# Designing a minibinder for response regulator Rcp1

This site on Rcp1, a response regulator from Pirellulaceae, sets exposed hydrophobic side chains among glutamates, basic residues and open backbone groups. A binder has to cover the greasy surface without stranding those polar groups.

Target sequence: MMDETKSLRILLIEDAEFEAEVFQRALRSCDFAHSMVRVANGEDALSLLRRERGYEDAEMPHVVLLDLHLPKMSGRDVLQAIRSDASLAHLFVIVCSASEEPNDVKQCYQASANAYITKPLGIVALREMMNKLGDFLLTVATLPPR

Starting minibinder, 89 residues: SRMEKLAELAKKYPDIIFADESLDRMIKIAKRYGLDELAKEIEKLYDIPLEKRADYLIEVAKRVDKPSADLLANMVQVIVEEHEERQKQ

In silico complex, binder last:
């Protein structure tokens, strides 16, 4: 039950430092309580989610924000790995991508993404999107436990 | 679209987007992300007259790969947002 703490724990999987900073700045000014951990690649994301390889003390996120364009292990591969792991298969995963291509969207839903969000340009639009998402996740949705 | 927004901003805010500090910043960001072709294309703007830089940047965005074009559009948007925020103070 996320609302007991009234804080949304976010795992951002994004390899570009500039893009991660845009998320950080957007979240600083949003209307809901949160914490965010960023990893730059899929291997570190899975290590964190499995609490391995230096991530033994990691807290499980309420929501995973997953970029499709990652080095080596693509975002699609990360999503598939999450869904194939019985201990992680319940996680709420939102794909965030600059692509609006219908095939990219369809393939992510076929791989059991919970949502696909087209990343907006800049901090202001991203903050507005994150406020809507936070409101939904904290006040409307019942998120999977931990 | 991202291309349309980039074109709009480049034409509306040339003094902000094409200032030396903005160009240096975008070049450093592109290099850190490993987008060397994008970085080289931005560097060429120093040798282009200000009134032609918007058209040049738009052409760069059309010919670079999609990750480069997407990063470029976002950097330009953020630079403009930072300028607008300073104007409110």
């Amino acid at each position: 039950m996320m609302d007991e703490t009234k804080s949304l724990r976010i795992l951002l999987i994004e390899d570009a430092e500039f893009e991660a900073e845009v998320f950080q700045r957007a979240l600083r000014s949003c209307d809901f309580a949160h914490s965010m951990v960023r990893v730059a690649n899929g291997e570190d994301a899975l290590s964190l989610l499995r609490r391995e390889r230096g991530y033994e003390d990691a807290e499980m996120p309420h929501v995973v924000l997953l970029d499709l364009h990652l080095p080596k292990m693509s975002g699609r591969d990360v999503l598939q790995a999450i869904r194939s792991d019985a201990s992680l298969a319940h996680l709420f995963v939102i794909v965030c991508s600059a692509s609006e291509e219908p095939n990219d969207v369809k393939q992510c839903y076929q791989a059991s993404a919970n949502a696909y969000i087209t990343k907006p340009l800049g901090i202001v639009a991203l903050r507005e999107m994150m406020n809507k998402l936070g409101d939904f996740l904290l006040t409307v949705a019942t998120l999977p436990p931990r | 679209s991202r291309m349309e927004k980039l074109a709009e901003l480049a034409k509306k805010y040339p003094d902000i987007i094409f200032a030396d500090e903005s160009l240096d910043r975008m070049i450093k960001i592109a290099k850190r992300y490993g987008l060397d072709e994008l970085a080289k294309e931005i560097e060429k703007l120093y040798d282009i007259p200000l009134e032609k830089r918007a058209d040049y940047l738009i052409e760069v965005a059309k010919r670079v790969d999609k990750p480069s074009a997407d990063l470029l559009a976002n950097m330009v948007q953020v630079i403009v947002e930072e300028h607008e925020e300073r104007q409110k103070q």

All structures and outcomes here are computational predictions about the interface, not measurements. Each variant mutates the binder and is compared with the best design so far, from which it is made.

## Isoleucine 29 to alanine, glutamate 81 to aspartate, glutamate 82 to lysine

This variant greatly underperforms the starting design in silico and cannot be placed reliably. Originally, Ile29 contacts target Phe18, Glu81 hydrogen-bonds to the backbone of target Ile123 and Val124, and Glu82 pairs with target Arg25. Lost packing and charge repulsion are plausible, inseparable causes.

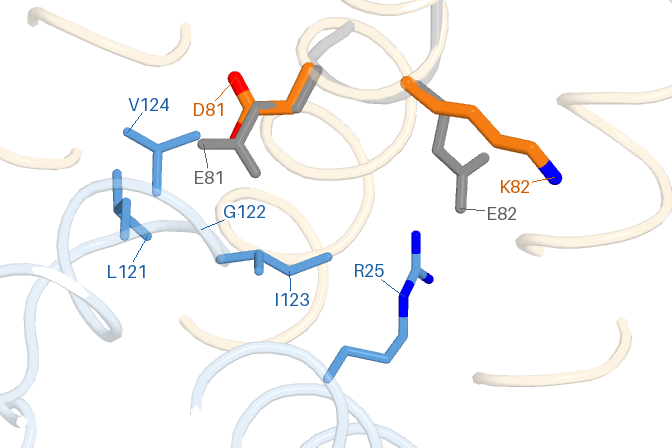
Aspartate 81 and lysine 82 overlaid on the earlier pose near target Arg25 and Ile123, with old side chains gray, new ones orange and target residues blue. Dashes in these pictures mark polar contacts in a single prediction; the text goes by what most predictions agree on, which may be fewer bonds.

## Leucine 71 to isoleucine, alanine 73 to isoleucine, glutamate 81 to asparagine

A much weaker binder is expected, with no dependable pose. Leu71 and Ala73, on helix 6, originally meet target Phe18 and Leu121 respectively. Beta-branched replacements may fit poorly, and neutral Asn81 may hold the target backbone less well.

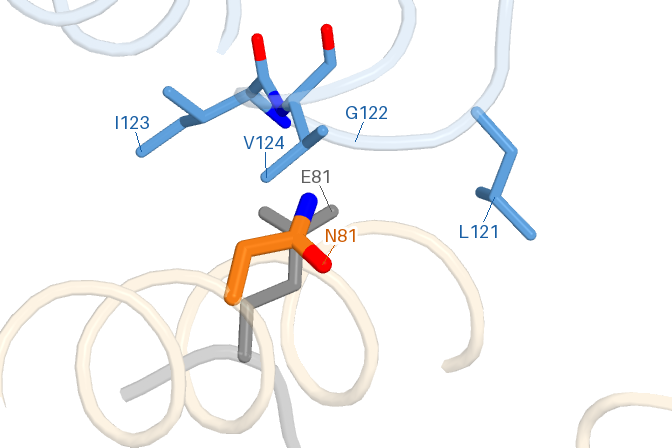
Glutamate 81 to asparagine, beside target Leu121 through Val124.

## Arginine 2 to valine, lysine 5 to valine, arginine 25 to glutamine

In silico, this combination underperforms badly, and its placement is uncertain. On helix 1, Arg2 and Lys5 originally cover target Leu121, and Arg2 hydrogen-bonds to the backbone of target Lys119. Valines may be too short for these roles.

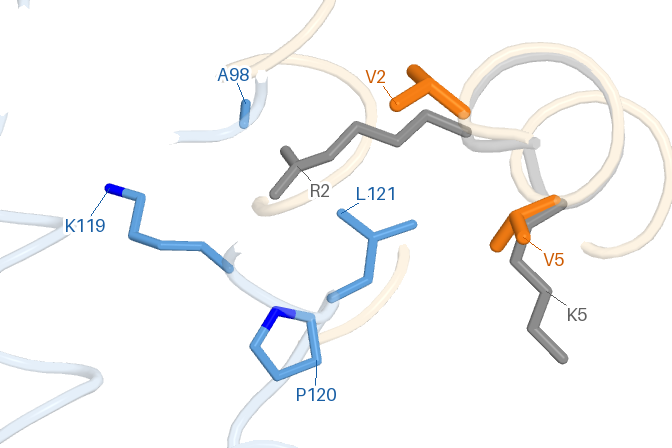
Valines 2 and 5 overlaid on the earlier pose near target Lys119 and Leu121.

## Arginine 25 to glutamate, alanine 73 to proline, valine 78 to tyrosine

Predicted binding is far weaker. Glu25 removes a like-charge encounter with target Arg25, to which Tyr78 now hydrogen-bonds, but binder Arg32 loses its salt bridge to target Glu17. Pro73 still meets target Leu121, yet proline may distort helix 6, and tyrosine may crowd the interface.

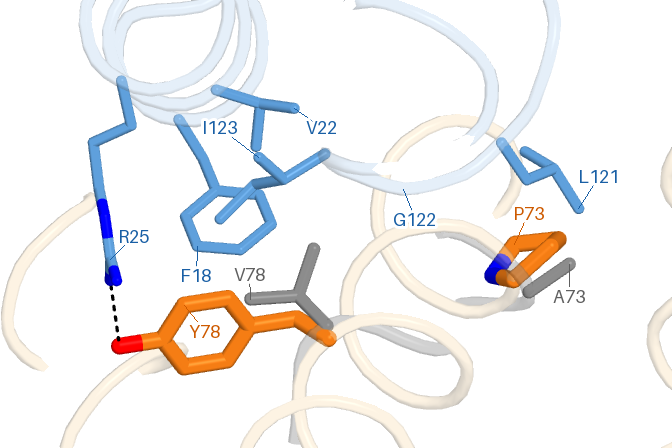
Tyrosine 78 and proline 73 near target Phe18, Arg25 and Leu121.

## Isoleucine 29 to leucine, leucine 71 to valine, glutamate 82 to aspartate

The variant performs about like the starting design in silico and is not kept. Leu29 and Val71 still contact target Phe18, while Asp82 preserves the salt bridge to target Arg25. These positions seem to tolerate reshaping when their chemistry is conserved.

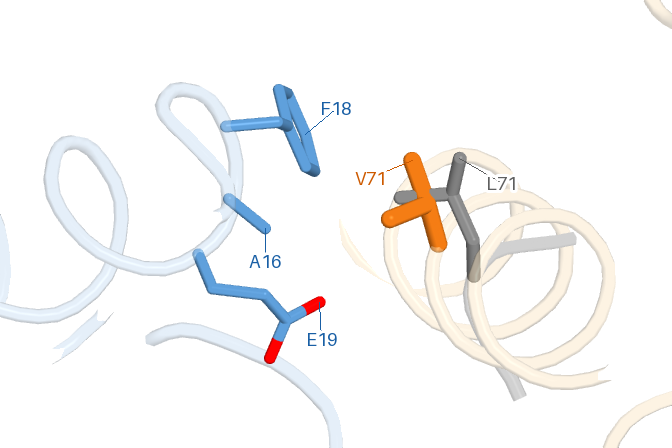
Leucine 71 to valine, beside target Phe18 and Glu19.

## Methionine 3 to leucine, tyrosine 33 to asparagine, leucine 35 to lysine

This set outperforms the start in silico and becomes the best design so far. On helix 3, Tyr33's contacts with target Asp15 and Ala16 give way to Asn33's hydrogen bonds with the backbone of target Glu17 and Phe18. That exchange plausibly helps, although positions 3 and 35, which lack steady target contacts, could contribute through the fold.

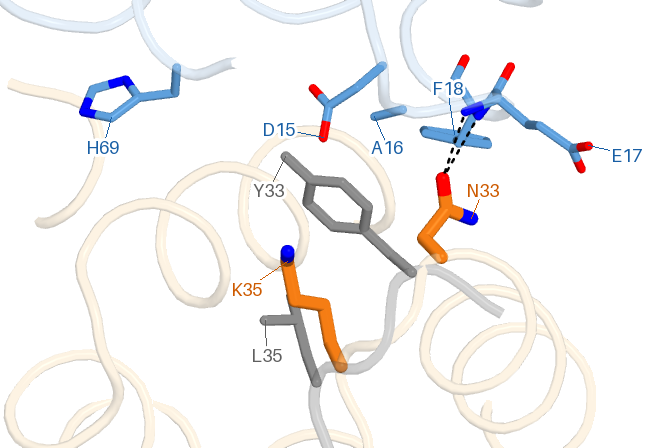
Asparagine 33 and lysine 35, shown with target Asp15 through Phe18.

## Glutamine 77 to arginine, valine 78 to glutamate

The pair is expected to bind much more weakly, and no reliable pose emerges. Beforehand, Gln77 lies against target Leu121 and Gly122, and Val78 against target Phe18 and Ile123. Burying charges on this nonpolar surface is probably costly.

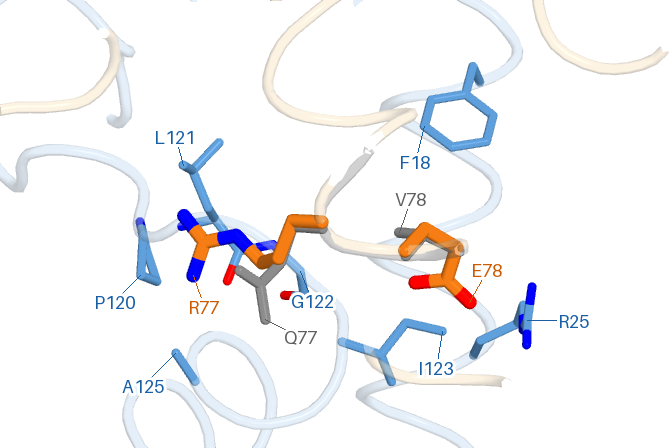
Arginine 77 and glutamate 78 overlaid on the earlier pose near target Phe18, Leu121 and Ile123.

## Arginine 2 to leucine, asparagine 33 to histidine, leucine 71 to arginine

These mutations underperform by a wide margin in silico. Leu2 loses steady contact with the target, and His33 rests on target Ala16 without asparagine's backbone bonds. Arg71 trades packing against target Phe18 for a salt bridge to target Glu19, apparently too little compensation.

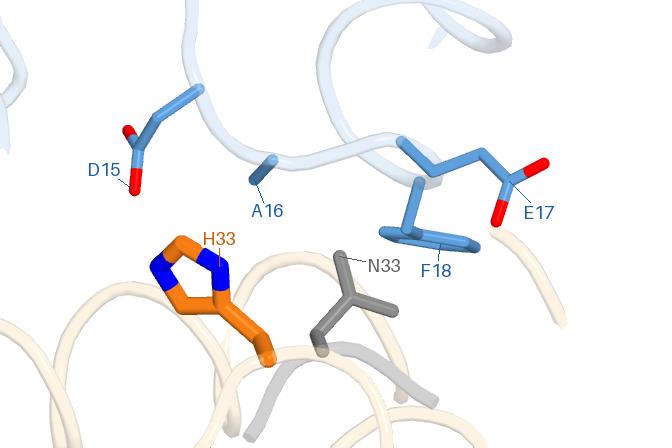
Asparagine 33 to histidine, near target Ala16, Glu17 and Phe18.

## Asparagine 33 to aspartate, glutamate 81 to aspartate

A stronger binder is expected, and both mutations are carried forward. Asp33 hydrogen-bonds to the backbone of target Phe18, while Asp81 keeps the bonds to target Ile123 and Val124 with a shorter side chain. Both sites begin target helices, where aspartate suits exposed backbone NH groups. Such capping may explain the gain, though neither mutation is isolated.

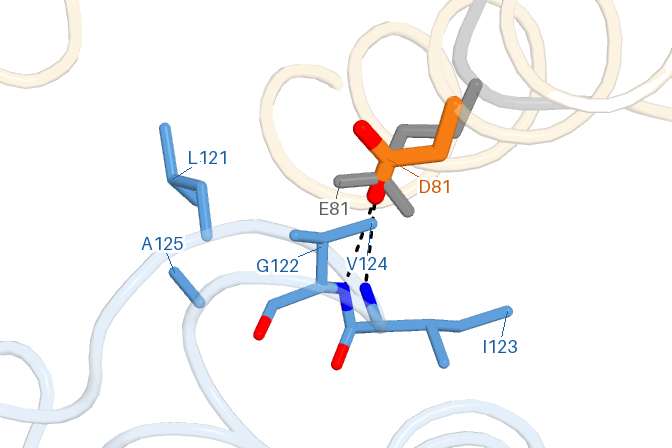
Glutamate 81 to aspartate, beside target Ile123 and Val124.

## Lysine 66 to proline, aspartate 70 to serine

Predicted binding is essentially unchanged, so neither mutation is kept. Lys66 only grazes target Ala98, and Pro66 makes no steady contact. Ser70 touches that alanine more lightly than Asp70 does, suggesting that this end of helix 6 contributes little.

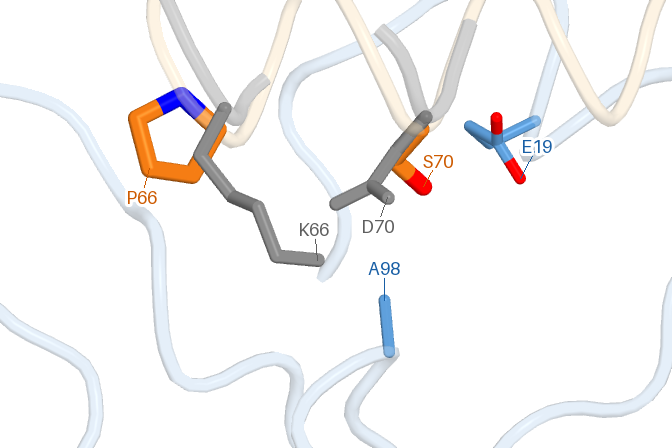
Serine 70 and proline 66, shown with target Glu19 and Ala98.

## Leucine 23 to isoleucine, aspartate 70 to serine

This variant roughly ties the best design so far in silico and is set aside. Neither residue at position 23 engages the target steadily, and Ser70 again merely brushes target Ala98. Asp70's packing appears dispensable.

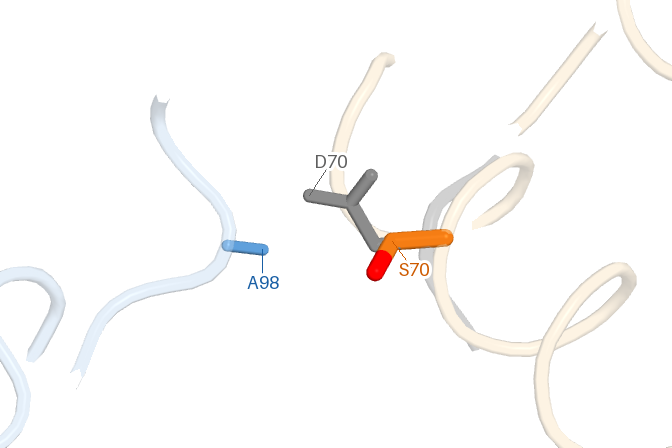
Aspartate 70 to serine, near target Ala98.

## Lysine 66 to proline, aspartate 70 to serine, asparagine 74 to methionine

Similar binding is expected, and the variant is not adopted. Met74 gives up Asn74's hydrogen bonds to target Glu19 and Gly122 but adds packing against target Val22 and Lys119. Ser70 now bonds to that glutamate and Pro66 meets target His69, while binder Asp81 releases target Val124. Gains and losses may cancel.

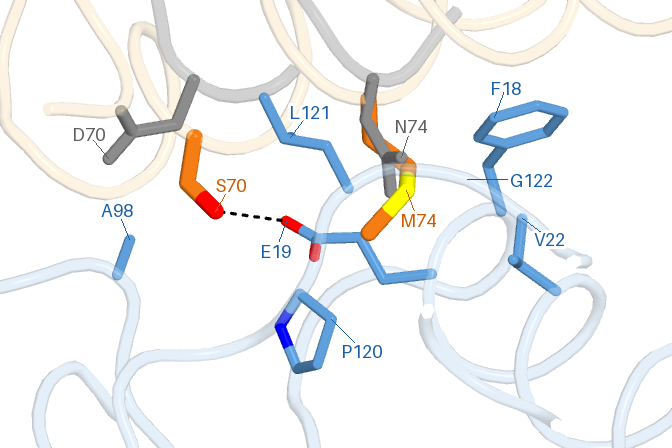
Methionine 74 and serine 70 near target Phe18, Glu19 and Val22.

## Leucine 23 to isoleucine, proline 67 to lysine, asparagine 74 to methionine

The combination underperforms in silico. Ile23 makes no steady target contact, while Lys67 gains a salt bridge to target Asp15 and a backbone bond to target His69. Met74 now presses against target Glu19 without Ser70 to replace the lost hydrogen bond. That unsatisfied charge, or removing the proline, could be responsible.

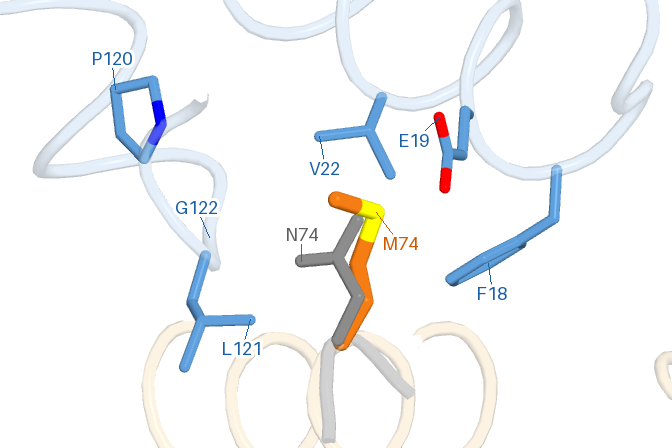
Asparagine 74 to methionine, among target Phe18, Glu19, Val22 and Leu121.

## Arginine 32 to tyrosine, aspartate 70 to tryptophan

Computed performance stays about level, and neither mutation is retained. Tyr32 keeps contact with target Glu17 but loses arginine's salt bridge to target Glu21. Trp70 spreads over target His69, Ala98 and Ser99, and binder Lys66 pairs with target Glu101. The wider footprint brings no net predicted benefit.

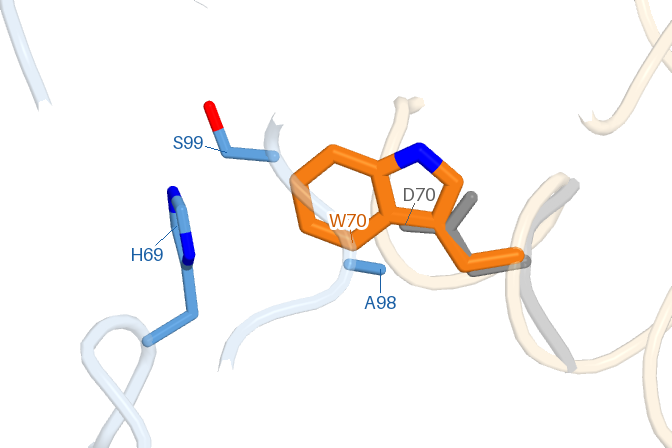
Aspartate 70 to tryptophan, beside target His69, Ala98 and Ser99.

## Arginine 32 to methionine, leucine 71 to phenylalanine

Expected binding is comparable, so the best design so far stands. Phe71 takes over leucine's contact with target Phe18. Met32 only skims target Glu17 and cannot form the salt bridge to target Glu21, which again seems optional.

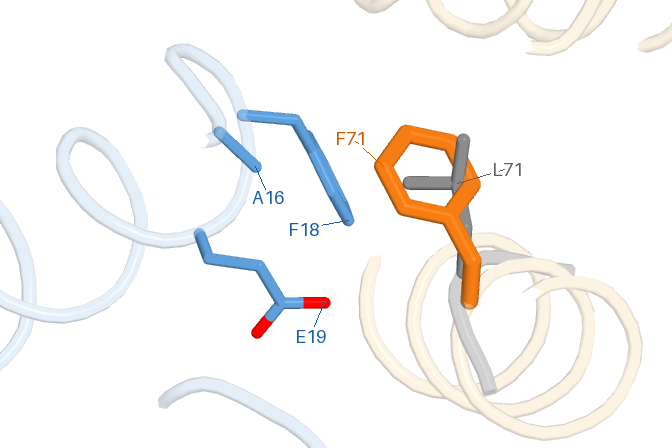
Leucine 71 to phenylalanine, near target Ala16, Phe18 and Glu19.

## Arginine 25 to glutamine, glutamate 82 to tryptophan

This pair underperforms sharply in silico. Gln25 removes the like charge near target Arg25, but Trp82 forfeits the salt bridge to it and makes only glancing contacts. Losing the acid is a likely cause, though every variant replacing binder Arg25 also fares badly.

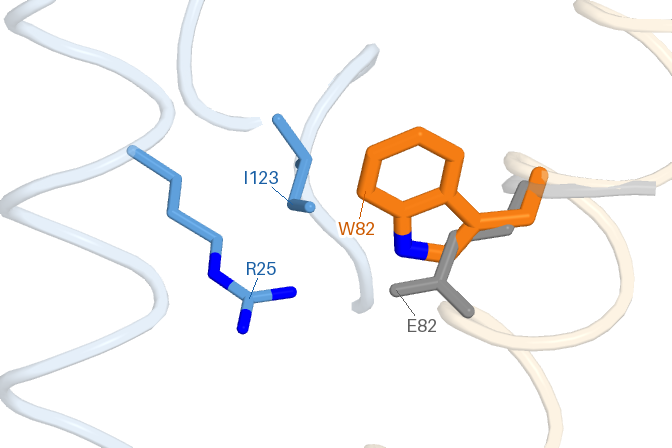
Glutamate 82 to tryptophan, near target Arg25 and Ile123.

## The resulting design and what the site favors

The overall best design carries methionine 3 to leucine, tyrosine 33 to aspartate, leucine 35 to lysine and glutamate 81 to aspartate. It far outperforms the start in silico, with a confidently predicted interface.

Final sequence: SRLEKLAELAKKYPDIIFADESLDRMIKIAKRDGKDELAKEIEKLYDIPLEKRADYLIEVAKRVDKPSADLLANMVQVIVDEHEERQKQ

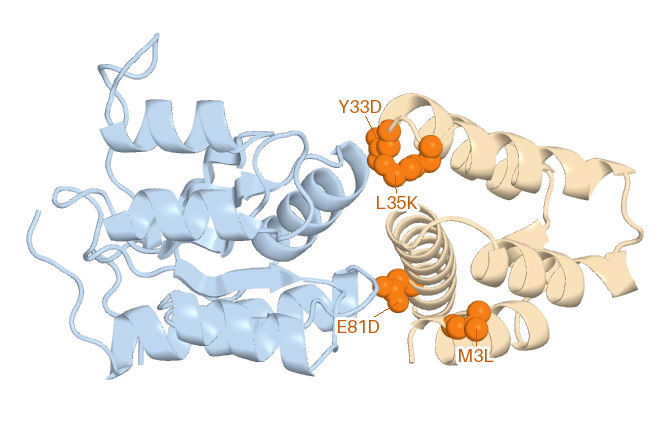
The final complex, with the target pale blue, the binder pale orange and side chains that differ from the start as orange spheres.

The predictions favor hydrophobic side chains at binder positions 29, 71, 75 and 78 around target Phe18, with binder Arg2, Lys5, Ala73 and Gln77 covering target Leu121. On either side, they favor aspartates at binder positions 33 and 81, bonding to exposed target backbone. They also support an acid at binder position 82 for target Arg25, and a hydrogen-bond partner, such as binder Asn74, for target Glu19. Binder positions 32, 66 and 70 appear permissive.

The predictions argue against charge at binder positions 71, 77 and 78, proline or isoleucine at 73, and shorter aliphatic residues at 2 and 5. Because every variant combines mutations, each of these preferences remains an inference.